Mutation by mutation: a nanobody against the superinfection exclusion protein

Target, the superinfection exclusion protein from Alkanindiges hydrocarboniclasticus: MTGSKPDNNTAINNQAGNFKNPLRVWWIPQFPMDEPFYVAVNTVEEGRLIMDTLAKYDIFQFENRIKPDYSNAGGLEEFEDGEWHEWQNEEGDTIDDLLRAEAGV

Starting binder, a nanobody, numbered straight along the chain: EVQLVESGGGLVQAGGSLRLSCAASGSNLKIQMSRWYRQAPGKQRELVASISKDGIINYVDSVKGRFTISRDNAENTLYLQMNSLKPEDTAVYYCWDLIRSNRLKVYWGQGTQVTVSS

Folding the sequences together gives this model.
Amino acid sequence: MTGSKPDNNTAINNQAGNFKNPLRVWWIPQFPMDEPFYVAVNTVEEGRLIMDTLAKYDIFQFENRIKPDYSNAGGLEEFEDGEWHEWQNEEGDTIDDLLRAEAGV
Amino acid sequence: EVQLVESGGGLVQAGGSLRLSCAASGSNLKIQMSRWYRQAPGKQRELVASISKDGIINYVDSVKGRFTISRDNAENTLYLQMNSLKPEDTAVYYCWDLIRSNRLKVYWGQGTQVTVSS
């Protein structure tokens, strides 16, 4: 059955000053997956919101015995030059780096 | 091409210990997360333990306090120290790495058998 990639668009717009490369969240729950679950997003903040929501829902499911364990990984990717790469801000921080800094560690 | 090779399985009596290893071949590997899974005959593969690139560790309840996951980042080798083994720990153990190179990809080892006799 079909692949799990939600969006494989080449960067499609060079519109006046508003163009952004496509972004997507990748996410892997505790289930033994062969590839990540992907969610296309329009902004880094949407990506953060999706990641936060997925994490909260994962732990909600674990705490309510909907699933037997909890472990997940996720991040943000950017489509550039025909490939998906780990997104970084202008200072080279990944979304994980930013989330870690916000947690105070 | 990245390959994961498990070792350290075997037959052990209840109460005994084993140390599993999983070596990842390749250079400049950016491992995002590593996991051990196990599969007993007739059962689905289940999570045992995980460790993120930042060192965040999780265990399933049935192994907490008995098993320890760790990684040697210099050697790209994942470990599972299994103490106080019980017959219900009998399974094939698989390592699993999420690795970024050109792209993000999941790799599985071939599995190593652990048999715990009573």

All structures and binding outcomes described here were computed, and none has been measured in the laboratory.

1. With the starting binder as the template, the first candidate carried two mutations, D54E in CDR2 and L104I in CDR3. Together they were predicted to impair binding, so the template stayed as it was. In the template, the binder's D54 formed a salt bridge with the target's R100, and its L104 rested against the target's W26. Both replacements keep the general character of the original, acid for acid and apolar for apolar, yet the model could not place the candidate reliably. The loss cannot be assigned to either mutation.

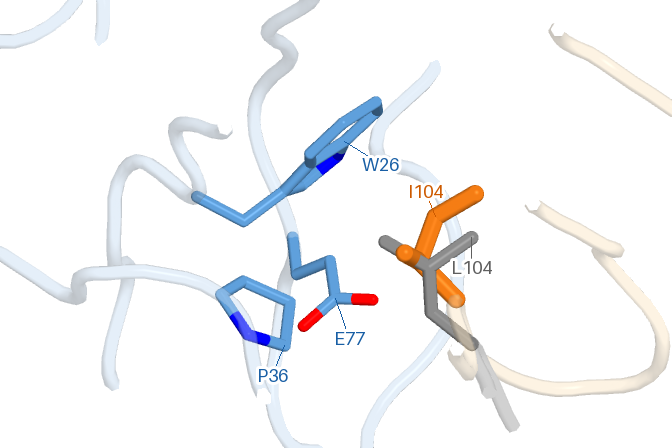
Close-up of L104I, with the old side chain in gray, the new one in orange and the target's W26, P36 and E77 in blue. The close-ups each come from a single predicted structure, whose polar contacts are dashed; the text counts only contacts that most of the models share.

2. The next candidate changed one CDR3 residue, R100K. It was predicted to impair binding, and the template was kept. The binder's R100 had paired with the target's E77 in a salt bridge while lying against the target's E86. Lysine is also positively charged, but the model did not settle on a dependable position for it. Charge alone therefore seems not to account for what arginine did here; its larger, flatter end group may have mattered too.

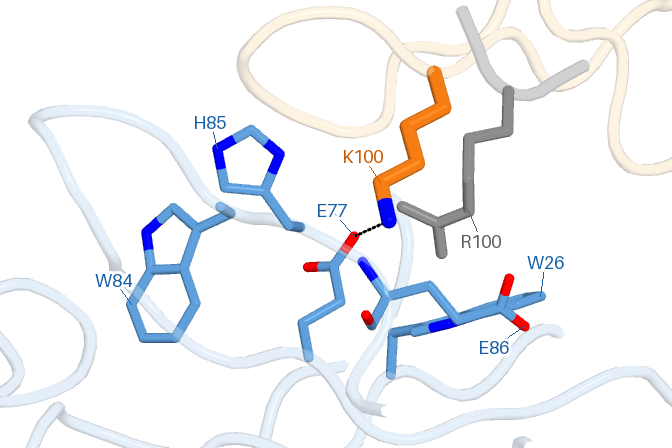
Close-up of R100K beside the target's W26, E77, W84, H85 and E86.

3. W96F, also in CDR3, came next. This swap of one aromatic for another was predicted to impair binding, leaving the template in place. The binder's W96 had covered the target's I28 and made a hydrogen bond to the backbone of the target's M33. Phenylalanine is apolar and aromatic, but its side chain cannot form that hydrogen bond, which is a likely part of the loss. The new contacts could not be read with any confidence.

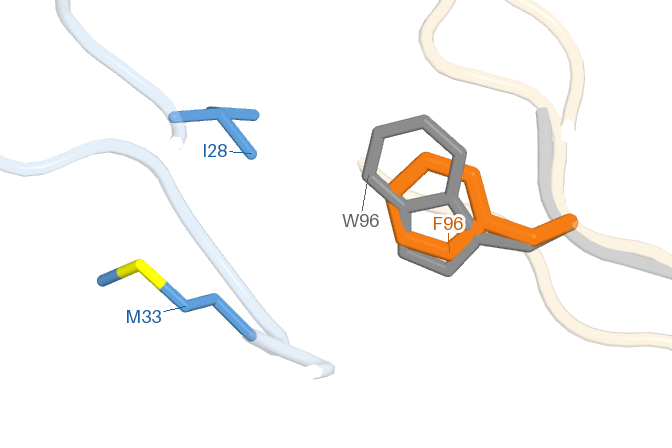
Close-up of W96F laid onto the earlier design's pose, with the target's I28 and M33.

4. R100L returned to the CDR3 position tried two candidates earlier. It was predicted to impair binding strongly, and it was not carried forward. Where arginine had offered the target's E77 a charged partner, leucine offers neither charge nor a hydrogen bond. An apolar side chain facing acidic residues is a plausible reason for the steep drop, though the model gave no clear placement to confirm it.

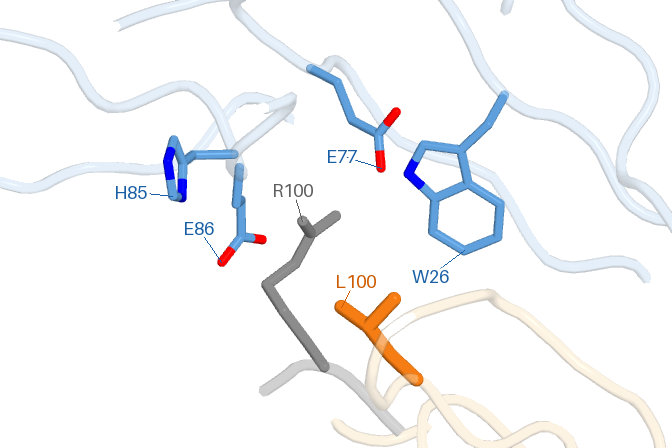
Close-up of R100L near the target's W26, E77, H85 and E86.

5. This candidate paired K53N in CDR2 with V106R in CDR3. The pair was predicted to impair binding strongly, so neither mutation was kept. The binder's K53 had formed a salt bridge with the target's D96, which neutral asparagine cannot do. V106 had sat against the target's D34; an arginine there might have been expected to suit an acid, but the model found no convincing arrangement. How much each mutation contributed remains unknown.

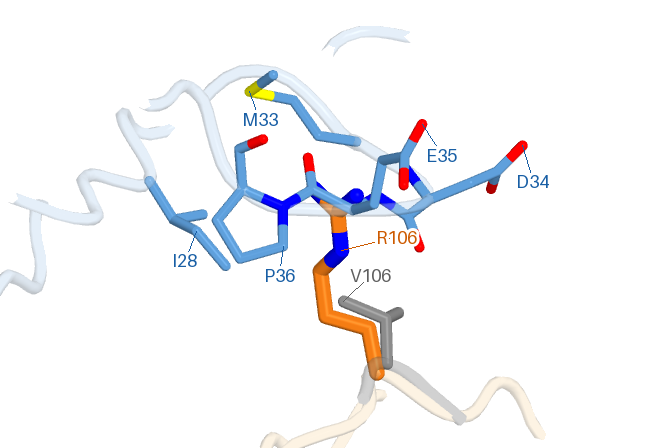
Close-up of V106R laid onto the earlier design's pose, with the target's I28, M33, D34, E35 and P36.

6. L104N tested a polar side chain in CDR3. Binding was predicted to be strongly impaired, and the template did not change. The binder's L104 had made apolar contact with the target's W26. Asparagine is of similar size but polar, so it probably gives up much of that contact. Here the mutation stood alone, so the predicted loss belongs to it.

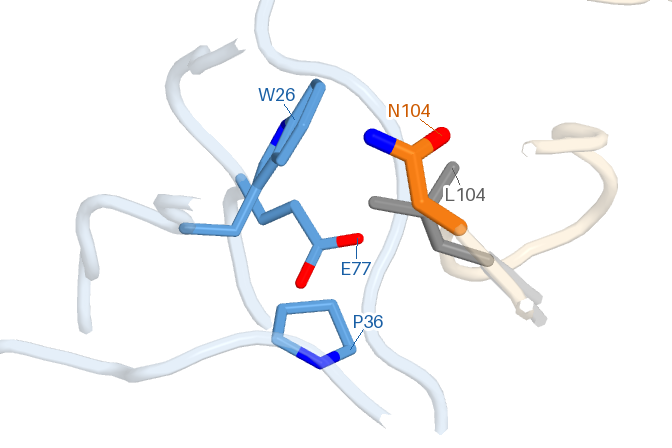
Close-up of L104N laid onto the earlier design's pose, with the target's W26, P36 and E77.

7. The following candidate combined R100N with L104N, both in CDR3. It too was predicted to impair binding strongly, and the template was retained. The first mutation removes the positive charge that met the target's E77, and the second puts a polar group against the target's W26. L104N had already failed by itself, so this result does not show how much R100N added. Again, the modelled contacts were too uncertain to read.

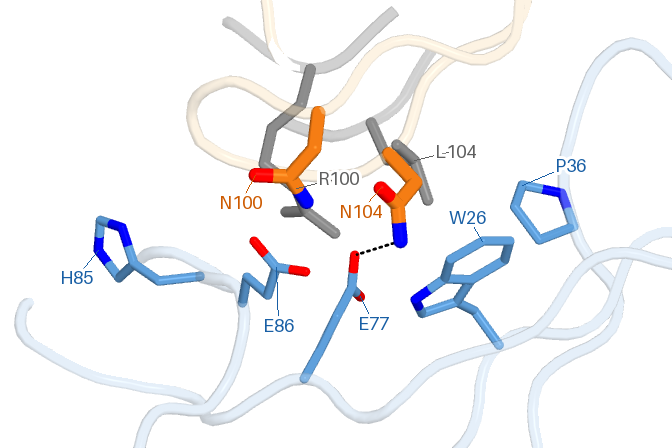
Close-up of L104N and R100N with the target's W26, P36, E77, H85 and E86.

8. V106F placed a large aromatic in CDR3. It was predicted to impair binding, and the template stood. The binder's V106 is a small side chain resting against the target's D34. Phenylalanine is much bulkier and brings nothing polar to an acid, so it may simply not suit the space. The model offered no reliable view of how it would sit.

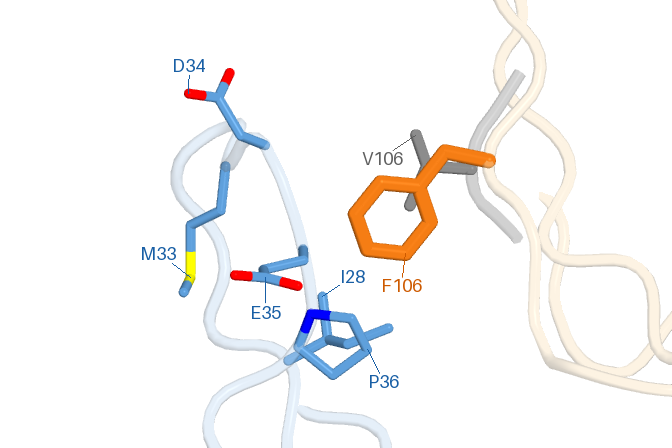
Close-up of V106F around the target's I28, M33, D34, E35 and P36.

9. N58S shortened a polar residue in CDR2. Predicted binding was essentially unchanged, and the template was left alone. Both the old asparagine and the new serine made only slight contact with the target's Y70 and S71. Elsewhere, the binder's L47 gained contact with the target's Q30, while its L98 lost contact with the target's I28. A small polar residue traded for another at the margin of the interface is unlikely to matter much.

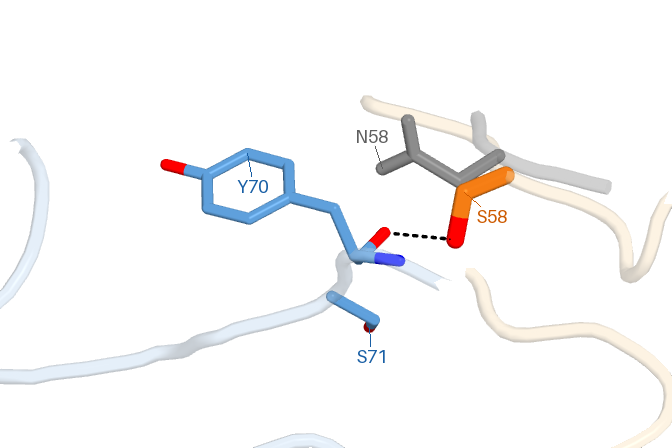
Close-up of N58S beside the target's Y70 and S71.

10. S50D introduced an acid in CDR2. It was predicted to improve binding, and the candidate became the new template. The binder's S50 had made a hydrogen bond to the target's S71, and D50 made one to the same residue. Aspartate is thus compatible with this polar neighbor, but the contacts do not explain why it came out ahead.

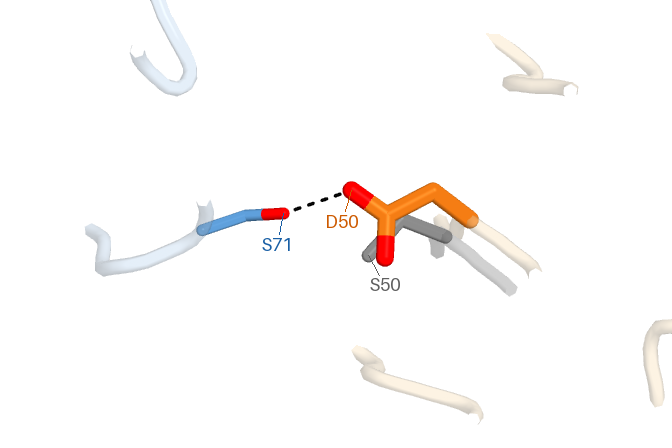
Close-up of S50D with the target's S71.

11. On the template now carrying S50D, L104S tried another small polar residue in CDR3. It was predicted to impair binding strongly, so L104 stayed. In this template the leucine touched both W26 and P36 of the target. Serine is smaller and more polar, and probably leaves that apolar surface poorly covered. The outcome agrees with the earlier L104N, and once more the model could not fix the candidate in place.

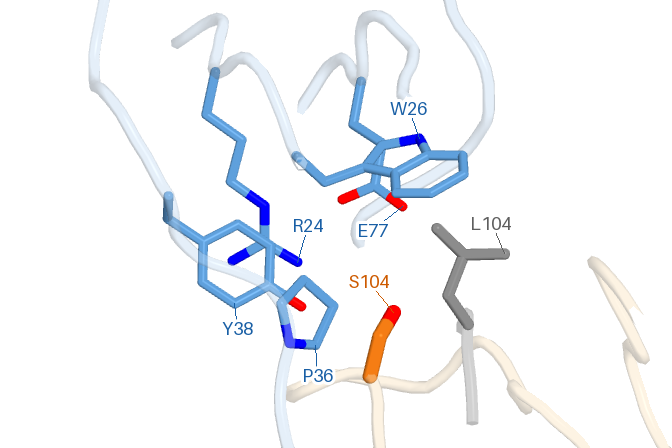
Close-up of L104S near the target's R24, W26, P36, Y38 and E77.

12. R103Y exchanged a charged CDR3 residue for an aromatic one. The candidate was predicted to impair binding, and the template was unchanged. The binder's R103 had made only light contact with the target's W84, and Y103 kept no lasting contact at all. The loss of a positive charge near an acidic stretch of the target may contribute, but so slight a contact explains little.

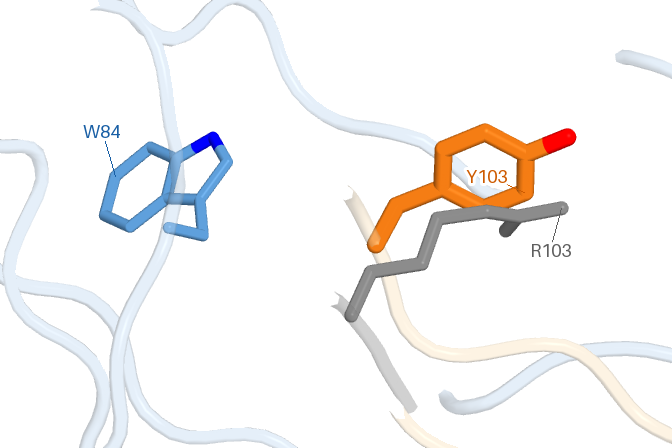
Close-up of R103Y beside the target's W84.

13. N102F put a large apolar ring in CDR3. Binding was predicted to be strongly impaired, and the mutation was dropped. The binder's N102 had only brushed the target's E83 and W84. Phenylalanine is bigger and cannot hydrogen-bond through its side chain, so it may be a poor neighbor for the acidic E83. No trustworthy pose emerged to test that idea.

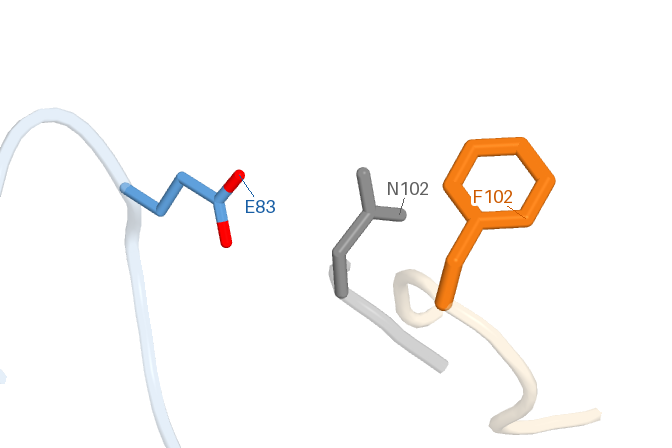
Close-up of N102F laid onto the earlier design's pose, with the target's E83.

14. S52D added a second acid to CDR2. It was predicted to improve binding and joined S50D in the template. Neither S52 nor D52 held a lasting contact with the target. The one change noted elsewhere was unfavorable on its face: the binder's K53 now sat near the target's R100, two positive charges close together. The contacts therefore leave the gain unexplained.

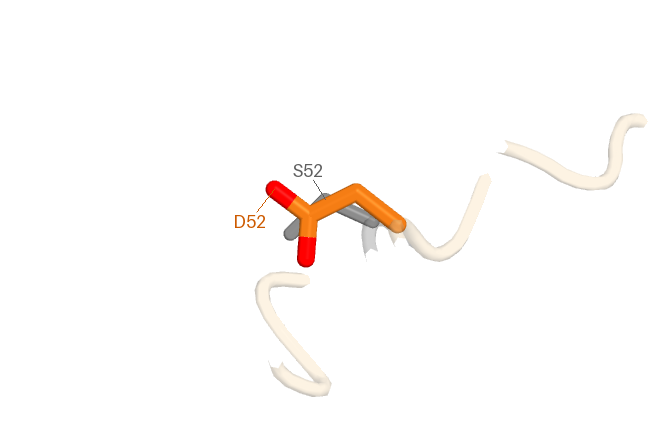
Close-up of S52D, with no target residue near enough to be drawn.

15. L98I swapped one apolar CDR3 residue for another of the same size. It was predicted to improve binding, and it entered the template alongside S50D and S52D. L98 had touched the target's W26; I98 touched both W26 and I28. The binder's K53 also formed a salt bridge with the target's D96, while N58 lost a hydrogen bond to the backbone of the target's Y70. The wider apolar contact is a reasonable, though unproven, source of the gain.

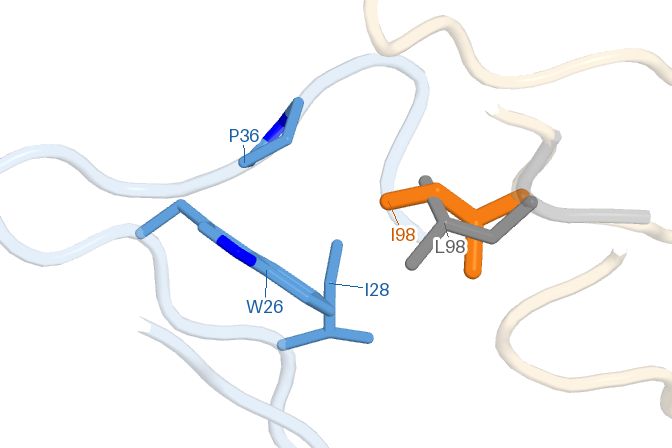
Close-up of L98I with the target's W26, I28 and P36.

16. Two CDR1 mutations, M33Y and R35N, were tried together. The pair was predicted to impair binding strongly, and the template kept both original residues. The binder's M33 had rested against the target's A73. Its R35 had done more, with hydrogen bonds to the backbone of the target's P29 and to S71, plus contact with Q30. Asparagine is shorter than arginine and may not reach all these partners, but the two effects cannot be separated.

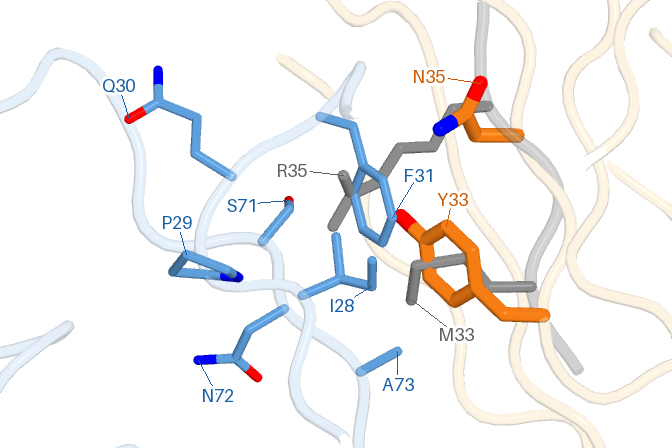
Close-up of R35N and M33Y with the target's I28, P29, Q30, F31, S71, N72 and A73.

17. The next candidate combined D54W in CDR2 with R100Y in CDR3. It was predicted to improve binding, and both mutations were added to the template. D54 had formed a salt bridge with the target's R100; W54 instead lay against the target's D96, D97 and R100 and hydrogen-bonded to D97. At position 100, the binder's arginine gave up its salt bridge with the target's E77, but tyrosine made a hydrogen bond to that residue and touched both E77 and E86. The aromatic residues may repay the lost charge pairs with broader contact, though neither can be credited alone.

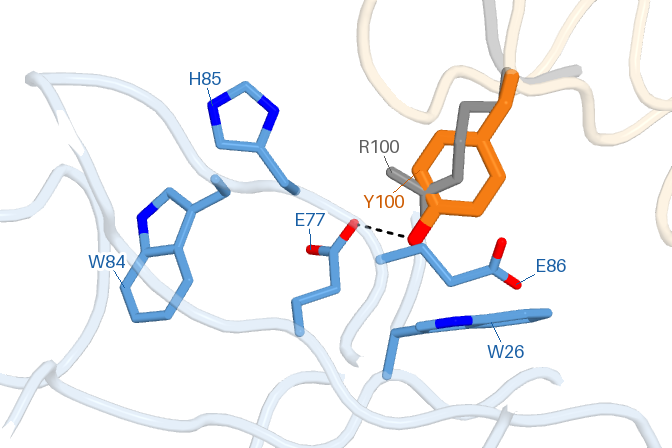
Close-up of R100Y among the target's W26, E77, W84, H85 and E86.

18. I56M altered an apolar residue in CDR2. Predicted binding stayed about level, so the mutation was not adopted. Isoleucine and methionine alike made only faint contact with the target's R100. Elsewhere, the binder's I98 lost its contact with the target's P36. Similar apolar character at a lightly used position fits the flat result.

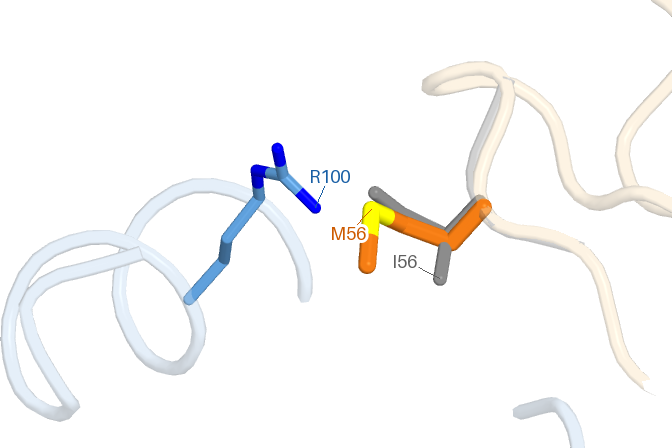
Close-up of I56M beside the target's R100.

The best design overall was the candidate with D54W and R100Y, which also carried S50D, S52D and L98I. Its binding was predicted to be far better than that of the starting binder, with a confidently modelled interface.

Final binder: EVQLVESGGGLVQAGGSLRLSCAASGSNLKIQMSRWYRQAPGKQRELVADIDKWGIINYVDSVKGRFTISRDNAENTLYLQMNSLKPEDTAVYYCWDIIYSNRLKVYWGQGTQVTVSS

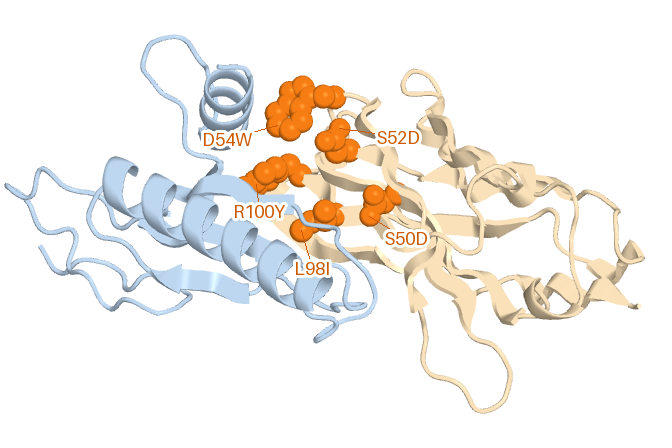
The whole final complex, with the target in pale blue, the binder in pale orange and the side chains that differ from the start as orange spheres.

For this target, the predictions favor an apolar center in CDR3 with polar and charged contacts around it. The binder's I98 and L104 cover the target's W26, and position 104 should stay apolar: asparagine and serine each failed there alone. W96 is best kept, since it covers I28 and also hydrogen-bonds to the backbone of the target's M33, which phenylalanine could not replace.

Position 100 faces the acidic E77 and E86. It seems to need a side chain that can both touch them and make a polar bond; tyrosine did so in a successful pair, while lysine and leucine fell short. In CDR2, K53 suits the target's D96 and D97, and W54 adds broad contact beside them, though its own share of the gain is unknown. Acids at 50 and 52 are favored for reasons the contacts do not reveal. In CDR1, R35 has several polar partners and looks worth keeping, although it was only tested together with M33.

The predictions also advise against bulk at 102 and 106, with the caution that V106R was tried only alongside K53N, and against replacing R103 with tyrosine. Positions 56 and 58 tolerated similar residues, so they offer freedom but, so far, little predicted gain.